Scientist: What is the starting design, and how does it sit? The target is a DUF4158 domain-containing protein from Chloroflexota, possibly just one domain of it.

Target: MSESAFSHEELLRDAKFKPEDIAEIHQRRRDNNRLGFAYQLAFVRLTNRLPAQQPLEILDELLTYVAVQLDIPGPAIAEYQQRRQTIVEHGGAVVDYLGLRSFGEGEIQADIYGRFREVP

Starting minibinder: MSTEEKFEKLKKEFKKHEKELVEKYKKLRKFPIGERMFVEYVAKKFGLDIYDDEIFLLLVLYLVEMKKEKGL

A model of the two together, with the target as the first chain:
């Protein structure tokens, strides 16, 4: 049986979007792309890795929290799943936005790592 | 009071009205943004501040838990 992956504190600190996050998310214009990008952003902050890309690794609790925050229908993620190249490009964009590019997609700086855990 | 303790207290109150909340969710889920509408409905019904980040999270977590428990 799967259990919740994250504490309430982790979700509040790492998956609650700030205004800067919303601006970055809104660089995409369609709901499916906004939802998919935002989901990957929250996933990386919480787990310090990209979700699997093909198919996109879905944590239902996280997806629901992200979708409700953005006022986007959660089912829009199904359309996003069909966009293989977009998913990969957004993974890269999330890494760039978070300042993690210099370590590759699977690596996280220790100081950046600690910073994400304690979002003011 | 910890976030966990707050969740358990809110959940206890929500469960007193669980039949009504399930029926409301079933009506709202036919809309594209039905989950957001449900969160807003519960917040209004129980006099909770949806702009409080902790309250907002707890409402979403309740929705997720309710859906799992009721097979929705």
């Amino acid at each position: 049986m799967s259990e919740s992956a994250f504490s309430h504190e982790e979700l509040l600190r790492d998956a609650k979007f700030k205004p800067e996050d919303i601006a970055e998310i809104h660089q995409r214009r369609r709901d499916n792309n906004r939802l998919g990008f935002a989901y990957q952003l929250a996933f990386v902050r919480l787990t310090n890795r990209l979700p699997a890309q093909q198919p996109l690794e879905i944590l239902d609790e996280l997806l629901t929290y992200v979708a409700v925050q953005l006022d986007i229908p959660g089912p829009a993620i199904a359309e996003y799943q069909q966009r293989r190249q977009t998913i990969v490009e957004h993974g890269g964009a999330v890494v760039d936005y978070l300042g993690l590019r210099s370590f590759g997609e699977g690596e996280i700086q220790a100081d950046i790592y600690g910073r994400f855990r304690e979002v003011p | 009071m910890s976030t966990e303790e707050k969740f358990e207290k809110l959940k206890k109150e929500f469960k007193k009205h669980e039949k009504e909340l399930v029926e409301k969710y079933k009506k709202l889920r036919k809309f594209p943004i039905g989950e957001r509408m449900f969160v807003e409905y519960v917040a209004k019904k129980f006099g909770l501040d949806i702009y409080d980040d902790e309250i907002f999270l707890l409402l979403v977590l309740y929705l997720v838990e309710m859906k799992k428990e009721k097979g929705l």

Colleague: The binder's third helix lays Phe56, Leu57, Val60, Leu61 and Val64 across a target surface that includes His8, Leu11, Leu12, Thr64, Tyr65 and Val68. Its first helix meets target His8, while its second helix and the preceding loop reach target Val68 and Asp71. All structures and outcomes here are computed, not measured, and may be mistaken.

Scientist: Take a binder mutant with valine in place of Pro32 and lysine in place of Arg36. The proline grazes target Pro73, and the arginine hydrogen-bonds to the backbone of target Val68.

Colleague: Predicted binding is reduced. Val32 rests on Pro73 and Lys36 forms a salt bridge with target Asp71, but the backbone bond disappears, as does binder Ile33's contact with Asp71. Those losses may outweigh the gains.

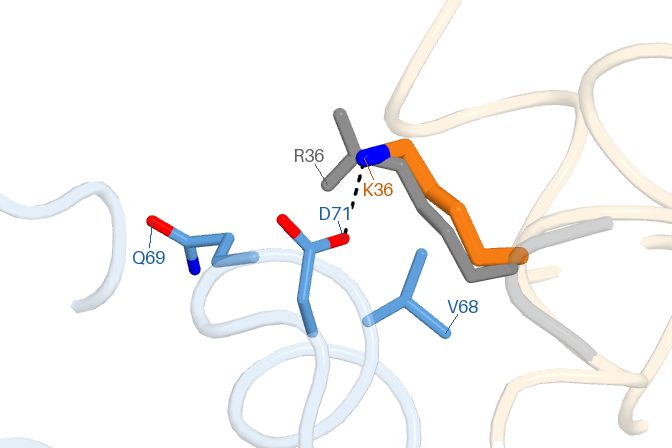
Lysine in place of Arg36 near target Val68, Gln69 and Asp71, with the old side chain gray, the new one orange and target residues blue. Only one of the repeated predictions is pictured each time, with dashes for its possible hydrogen bonds; only those that persist from model to model count as bonds in the text.

Scientist: What about glutamate in place of Thr3, which touches target His8, and tyrosine in place of Glu35, which skims target Thr64 and Val68?

Colleague: That mutant underperforms in silico. Glu3 keeps the His8 contact and Tyr35 settles against Thr64 and Val68, so the contacts leave the decline unexplained.

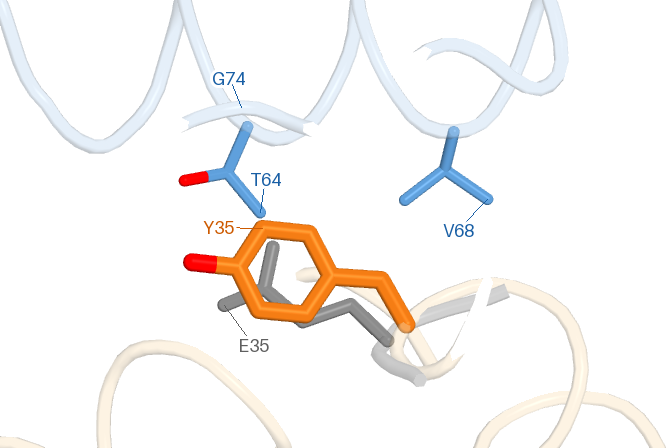
Tyrosine in place of Glu35, with target Thr64, Val68 and Gly74.

Scientist: Asp53 forms a salt bridge with target Lys16, and Glu54 lies against target Leu12. Suppose they become leucine and glutamine, respectively?

Colleague: The predicted effect is strongly negative, with no reliable binding arrangement. Removing both negative charges near Lys16 plausibly costs an anchor.

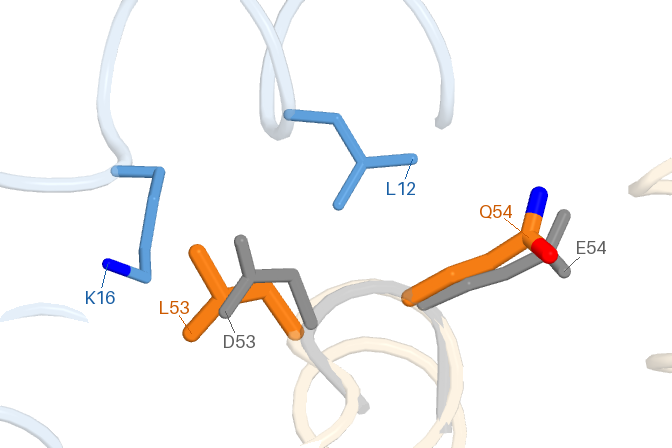
Leucine in place of Asp53 and glutamine in place of Glu54, overlaid on the starting pose with target Leu12 and Lys16.

Scientist: And glutamine in place of Asp53, with arginine in place of Val64, which contacts target Glu61 and Thr64?

Colleague: The modelled interface deteriorates sharply, again leaving the pose uncertain. Glutamine cannot form the salt bridge, and arginine may be too bulky. Either could be responsible.

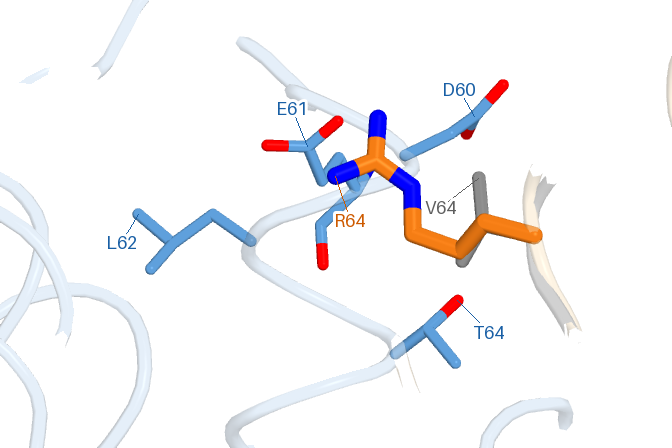
Arginine in place of Val64, overlaid on the starting pose with target Asp60, Glu61, Leu62 and Thr64.

Scientist: Consider leucine in place of Thr3, beside target His8, and asparagine in place of Phe31, which has no lasting target contact.

Colleague: Predicted binding is improved, and this becomes the working design. Leu3 reaches target Glu9 as well as His8, although binder Glu54 leaves target Leu12. Leucine's larger nonpolar surface may help, but so might Asn31, despite staying off the target.

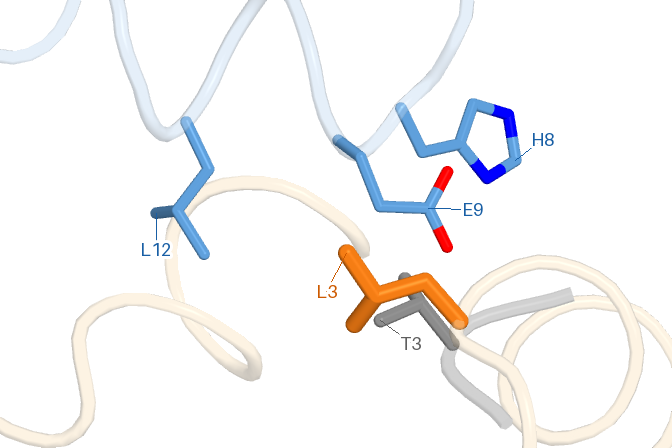
Leucine in place of Thr3, with target His8, Glu9 and Leu12.

Scientist: How about proline in place of Asp53, the partner of target Lys16, and leucine in place of Val64, against target Glu61 and Thr64?

Colleague: The pair is expected to reduce affinity. Pro53 touches Lys16 without a salt bridge. Leu64 keeps valine's contacts, but binder Val60 loses target Thr64, perhaps through crowding.

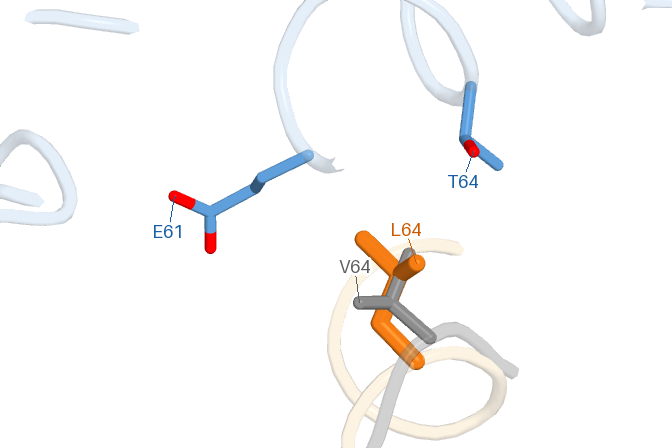
Leucine in place of Val64, with target Glu61 and Thr64.

Scientist: Glu4 rests on target His8, and Val60 on target Thr64, Tyr65 and Val68. What if lysine replaces the glutamate and isoleucine the valine?

Colleague: The mutant underperforms badly in silico. Lys4 hardly reaches His8, while Ile60 keeps all three neighbours. Binder Pro32 loses target Pro73 and other contacts shift. The extra methyl group may not fit, though the charge reversal could also matter.

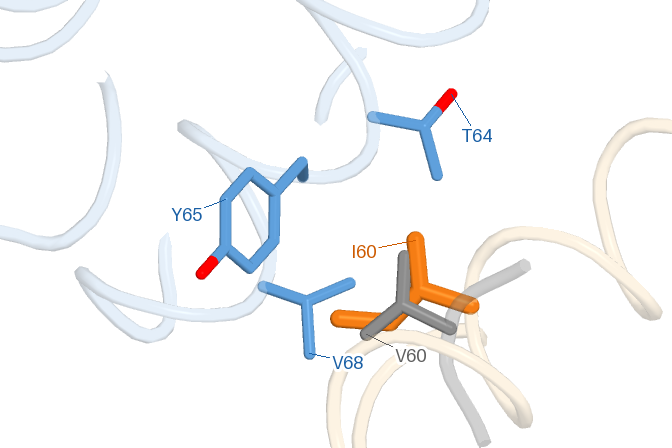
Isoleucine in place of Val60, with target Thr64, Tyr65 and Val68.

Scientist: Try histidine in place of Ile33, which leans on target Asp71, and methionine in place of Lys67, which has no steady partner.

Colleague: The modelled interface improves, and both substitutions join the working design. His33 hydrogen-bonds to Asp71, binder Arg36 gains a bond to target Gln69's backbone, and Met67 brushes target Thr64. A hydrogen-bond donor probably suits that carboxylate better than a hydrocarbon does.

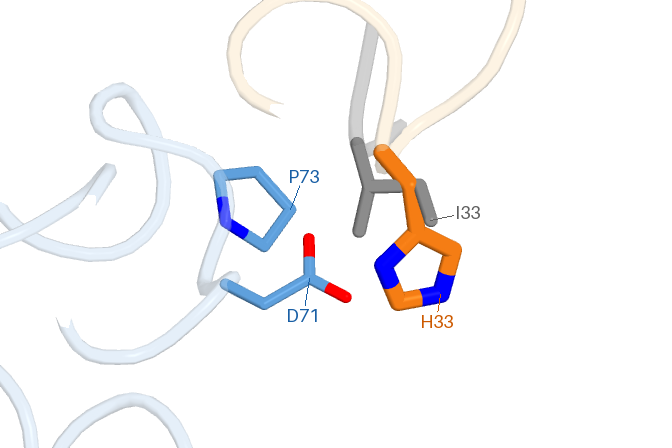
Histidine in place of Ile33, with target Asp71 and Pro73.

Scientist: Phe56 covers target Tyr65, Val68 and Gln69, whereas Lys70 makes no regular contact. What happens with glutamine in place of Phe56 and histidine in place of Lys70?

Colleague: Predicted binding is essentially unchanged, so the working design stays. Gln56 keeps only Val68, His70 finds no partner, and Arg36 loses its Gln69 bond. The ring seems less important than its contacts suggest.

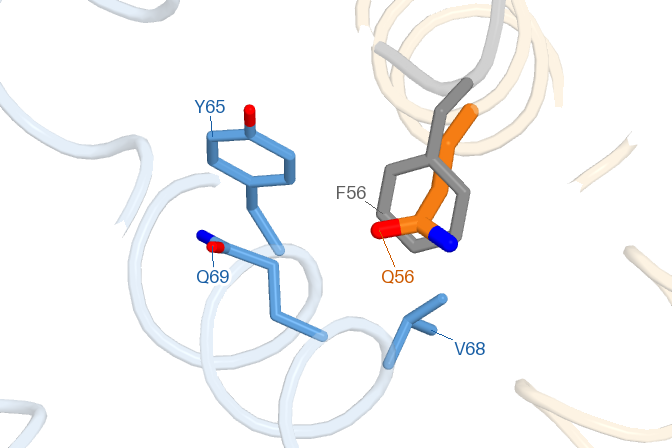
Glutamine in place of Phe56, with target Tyr65, Val68 and Gln69.

Scientist: And tyrosine in place of Phe7, on target His8, with leucine in place of His17, which stays off the target?

Colleague: The predicted effect is neutral, and neither is kept. Tyr7 still meets His8, its hydroxyl apparently adding little, and Leu17 remains unengaged.

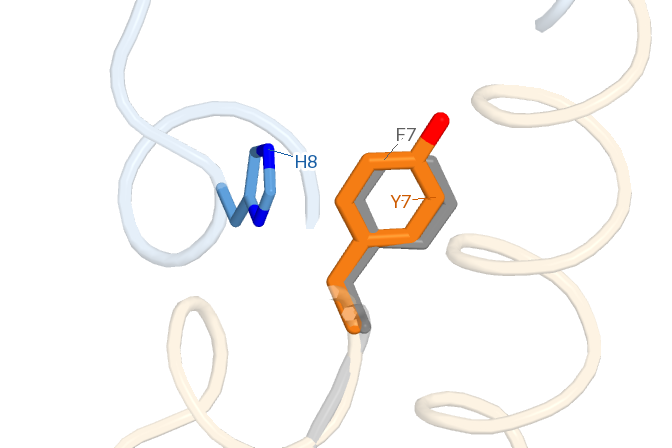
Tyrosine in place of Phe7, with target His8.

Scientist: Glu35 now lightly touches target Val68 and Gly74, and Val64 sits against target Thr64. Suppose glutamine replaces Glu35 and serine replaces Val64?

Colleague: This mutant outperforms the working design in silico and takes over. Gln35 hydrogen-bonds to Gly74's backbone, and an amide can donate a hydrogen where a carboxylate cannot. Ser64 retains Thr64, and binder Glu65 gains a bond to target Ser2, though Arg36 packs less against Val68. Both the amide and the smaller side chain could contribute.

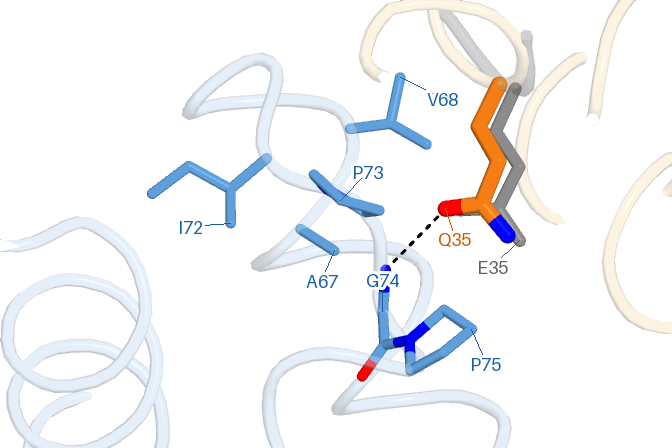
Glutamine in place of Glu35, with target Ala67, Val68, Ile72, Pro73, Gly74 and Pro75.

Scientist: What about lysine in place of Glu4 and glutamate in place of Asp53? Glu4 now bonds to target His8's backbone, near the like-charged target Glu9, and Asp53 pairs with target Lys16.

Colleague: Predicted binding is about the same, so neither is adopted. Glu53 preserves the salt bridge and adds target Leu12, while Lys4 mostly leaves His8. Tolerance of Lys4 here points toward Ile60 as the earlier problem, although the background differs.

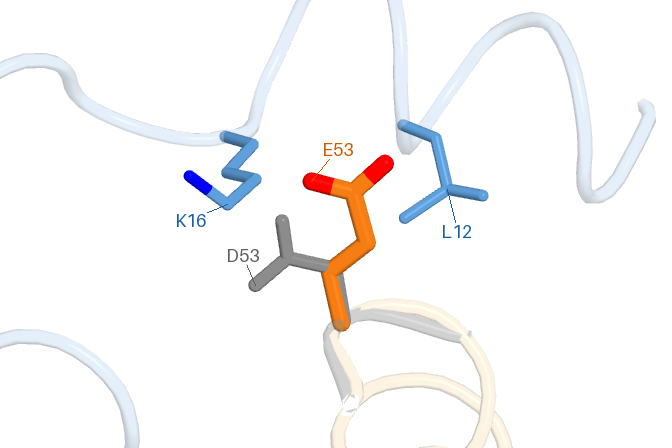
Glutamate in place of Asp53, with target Leu12 and Lys16.

Scientist: Leu3 now spans target His8, Glu9 and Leu12, and His33 bonds to target Asp71. How do tyrosine in place of Leu3 and glycine in place of His33 fare?

Colleague: They are expected to reduce affinity greatly. Tyr3 keeps the same neighbours, but Gly33 scarcely reaches Asp71, and binder Glu4 and Glu65 lose their hydrogen bonds. Glycine may loosen the loop, or tyrosine may displace the first helix.

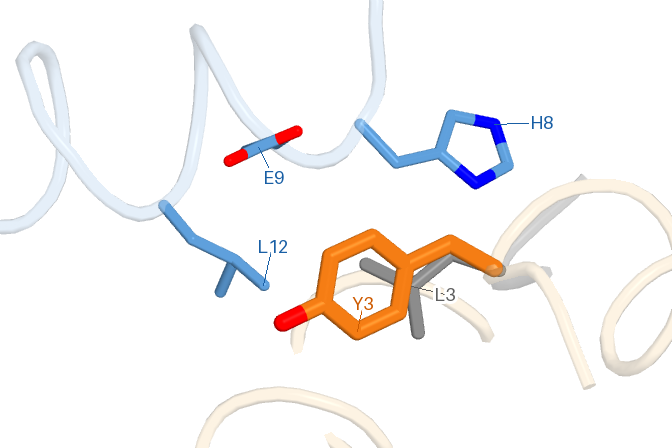
Tyrosine in place of Leu3, with target His8, Glu9 and Leu12.

Scientist: Take glutamine in place of Glu4, bonded to target His8's backbone, and arginine in place of Lys68, which lacks a stable contact.

Colleague: The modelled interface neither improves nor deteriorates, and the working design stands. Gln4 only grazes His8, and Arg68 remains unpartnered. Losing the bond may be offset by relieving repulsion from target Glu9, or by binder Leu58 settling on His8.

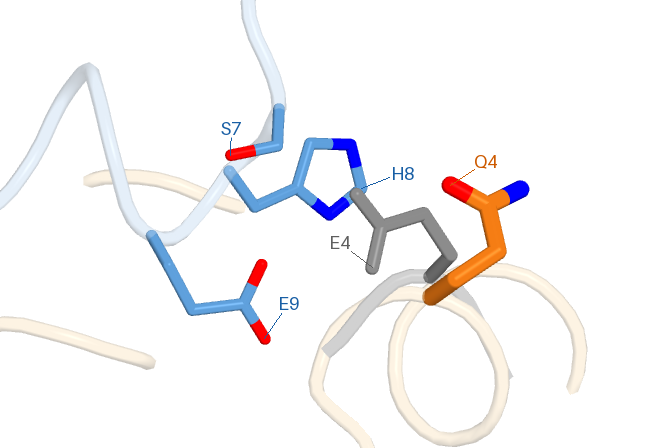
Glutamine in place of Glu4, with target Ser7, His8 and Glu9.

Scientist: What if phenylalanine returns in place of Asn31, which is off the target, and isoleucine in place of His33, which bonds to target Asp71?

Colleague: The predicted effect is negative. Ile33 touches Asp71 without a hydrogen bond, and Gln35 loses its bond to target Gly74, although Arg36 gains a salt bridge with Asp71. That supports a role for histidine, without excluding one for Asn31.

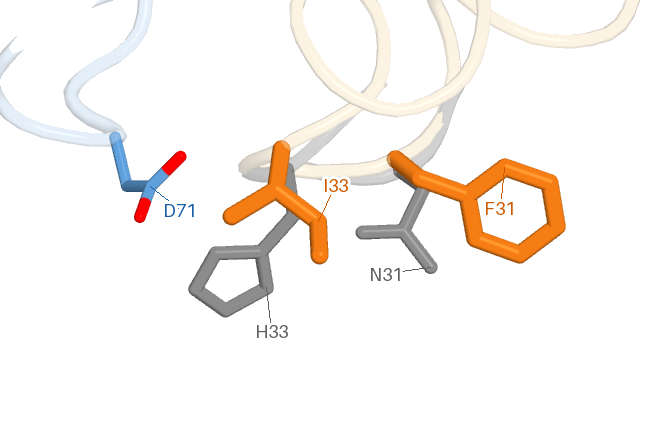
Isoleucine in place of His33 and phenylalanine in place of Asn31, with target Asp71.

Scientist: Leu57 nestles among target His8, Leu11, Leu12 and Tyr65, while Leu58 just skims His8. What about tyrosine in place of Leu57 and arginine in place of Leu58?

Colleague: Predicted binding is greatly reduced. Tyr57 loses Leu11, Arg58 remains peripheral, and binder Leu3 and Glu4 come away from His8. The ring is probably too large for this hollow, though arginine may share the blame.

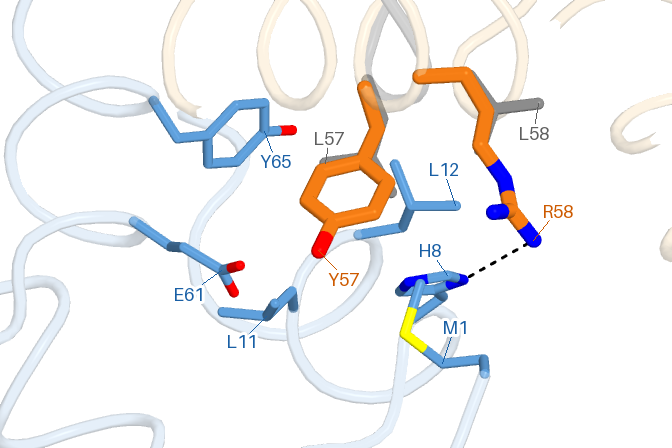
Tyrosine in place of Leu57 and arginine in place of Leu58, with target Met1, His8, Leu11, Leu12, Glu61 and Tyr65.

Scientist: Which design comes out best overall?

Colleague: The one carrying Leu3, Asn31, His33, Gln35, Ser64 and Met67. It far outperforms the start in silico, with a confidently modelled interface.

Final design: MSLEEKFEKLKKEFKKHEKELVEKYKKLRKNPHGQRMFVEYVAKKFGLDIYDDEIFLLLVLYLSEMMKEKGL

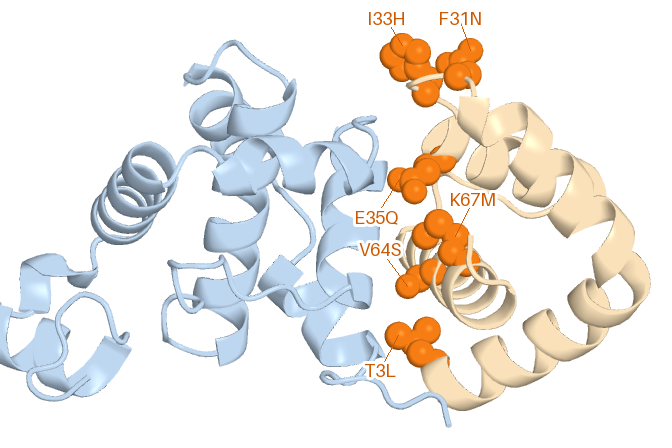
The final complex, with the target pale blue, the binder pale orange and side chains that differ from the start as orange spheres.

Scientist: So what does this target want from a binder?

Colleague: The predictions favor a compact nonpolar centre: binder Leu57, Val60 and Leu61 against the surface around target His8, Leu11, Tyr65 and Val68, with Leu3 covering His8, Glu9 and Leu12. Around that, they favor an acidic residue at binder position 53 for target Lys16, and hydrogen-bond donors: His33 for target Asp71, and Gln35 and Arg36 for the target backbone at Gly74, Val68 and Gln69. A small side chain appears to suit binder position 64, while positions 4, 7 and 56 seem more forgiving.

They argue against extra bulk at binder positions 57, 60 and 64, losing the charge at 53, or removing the donor at 33. Because every substitution comes paired with another, each of these preferences remains an inference.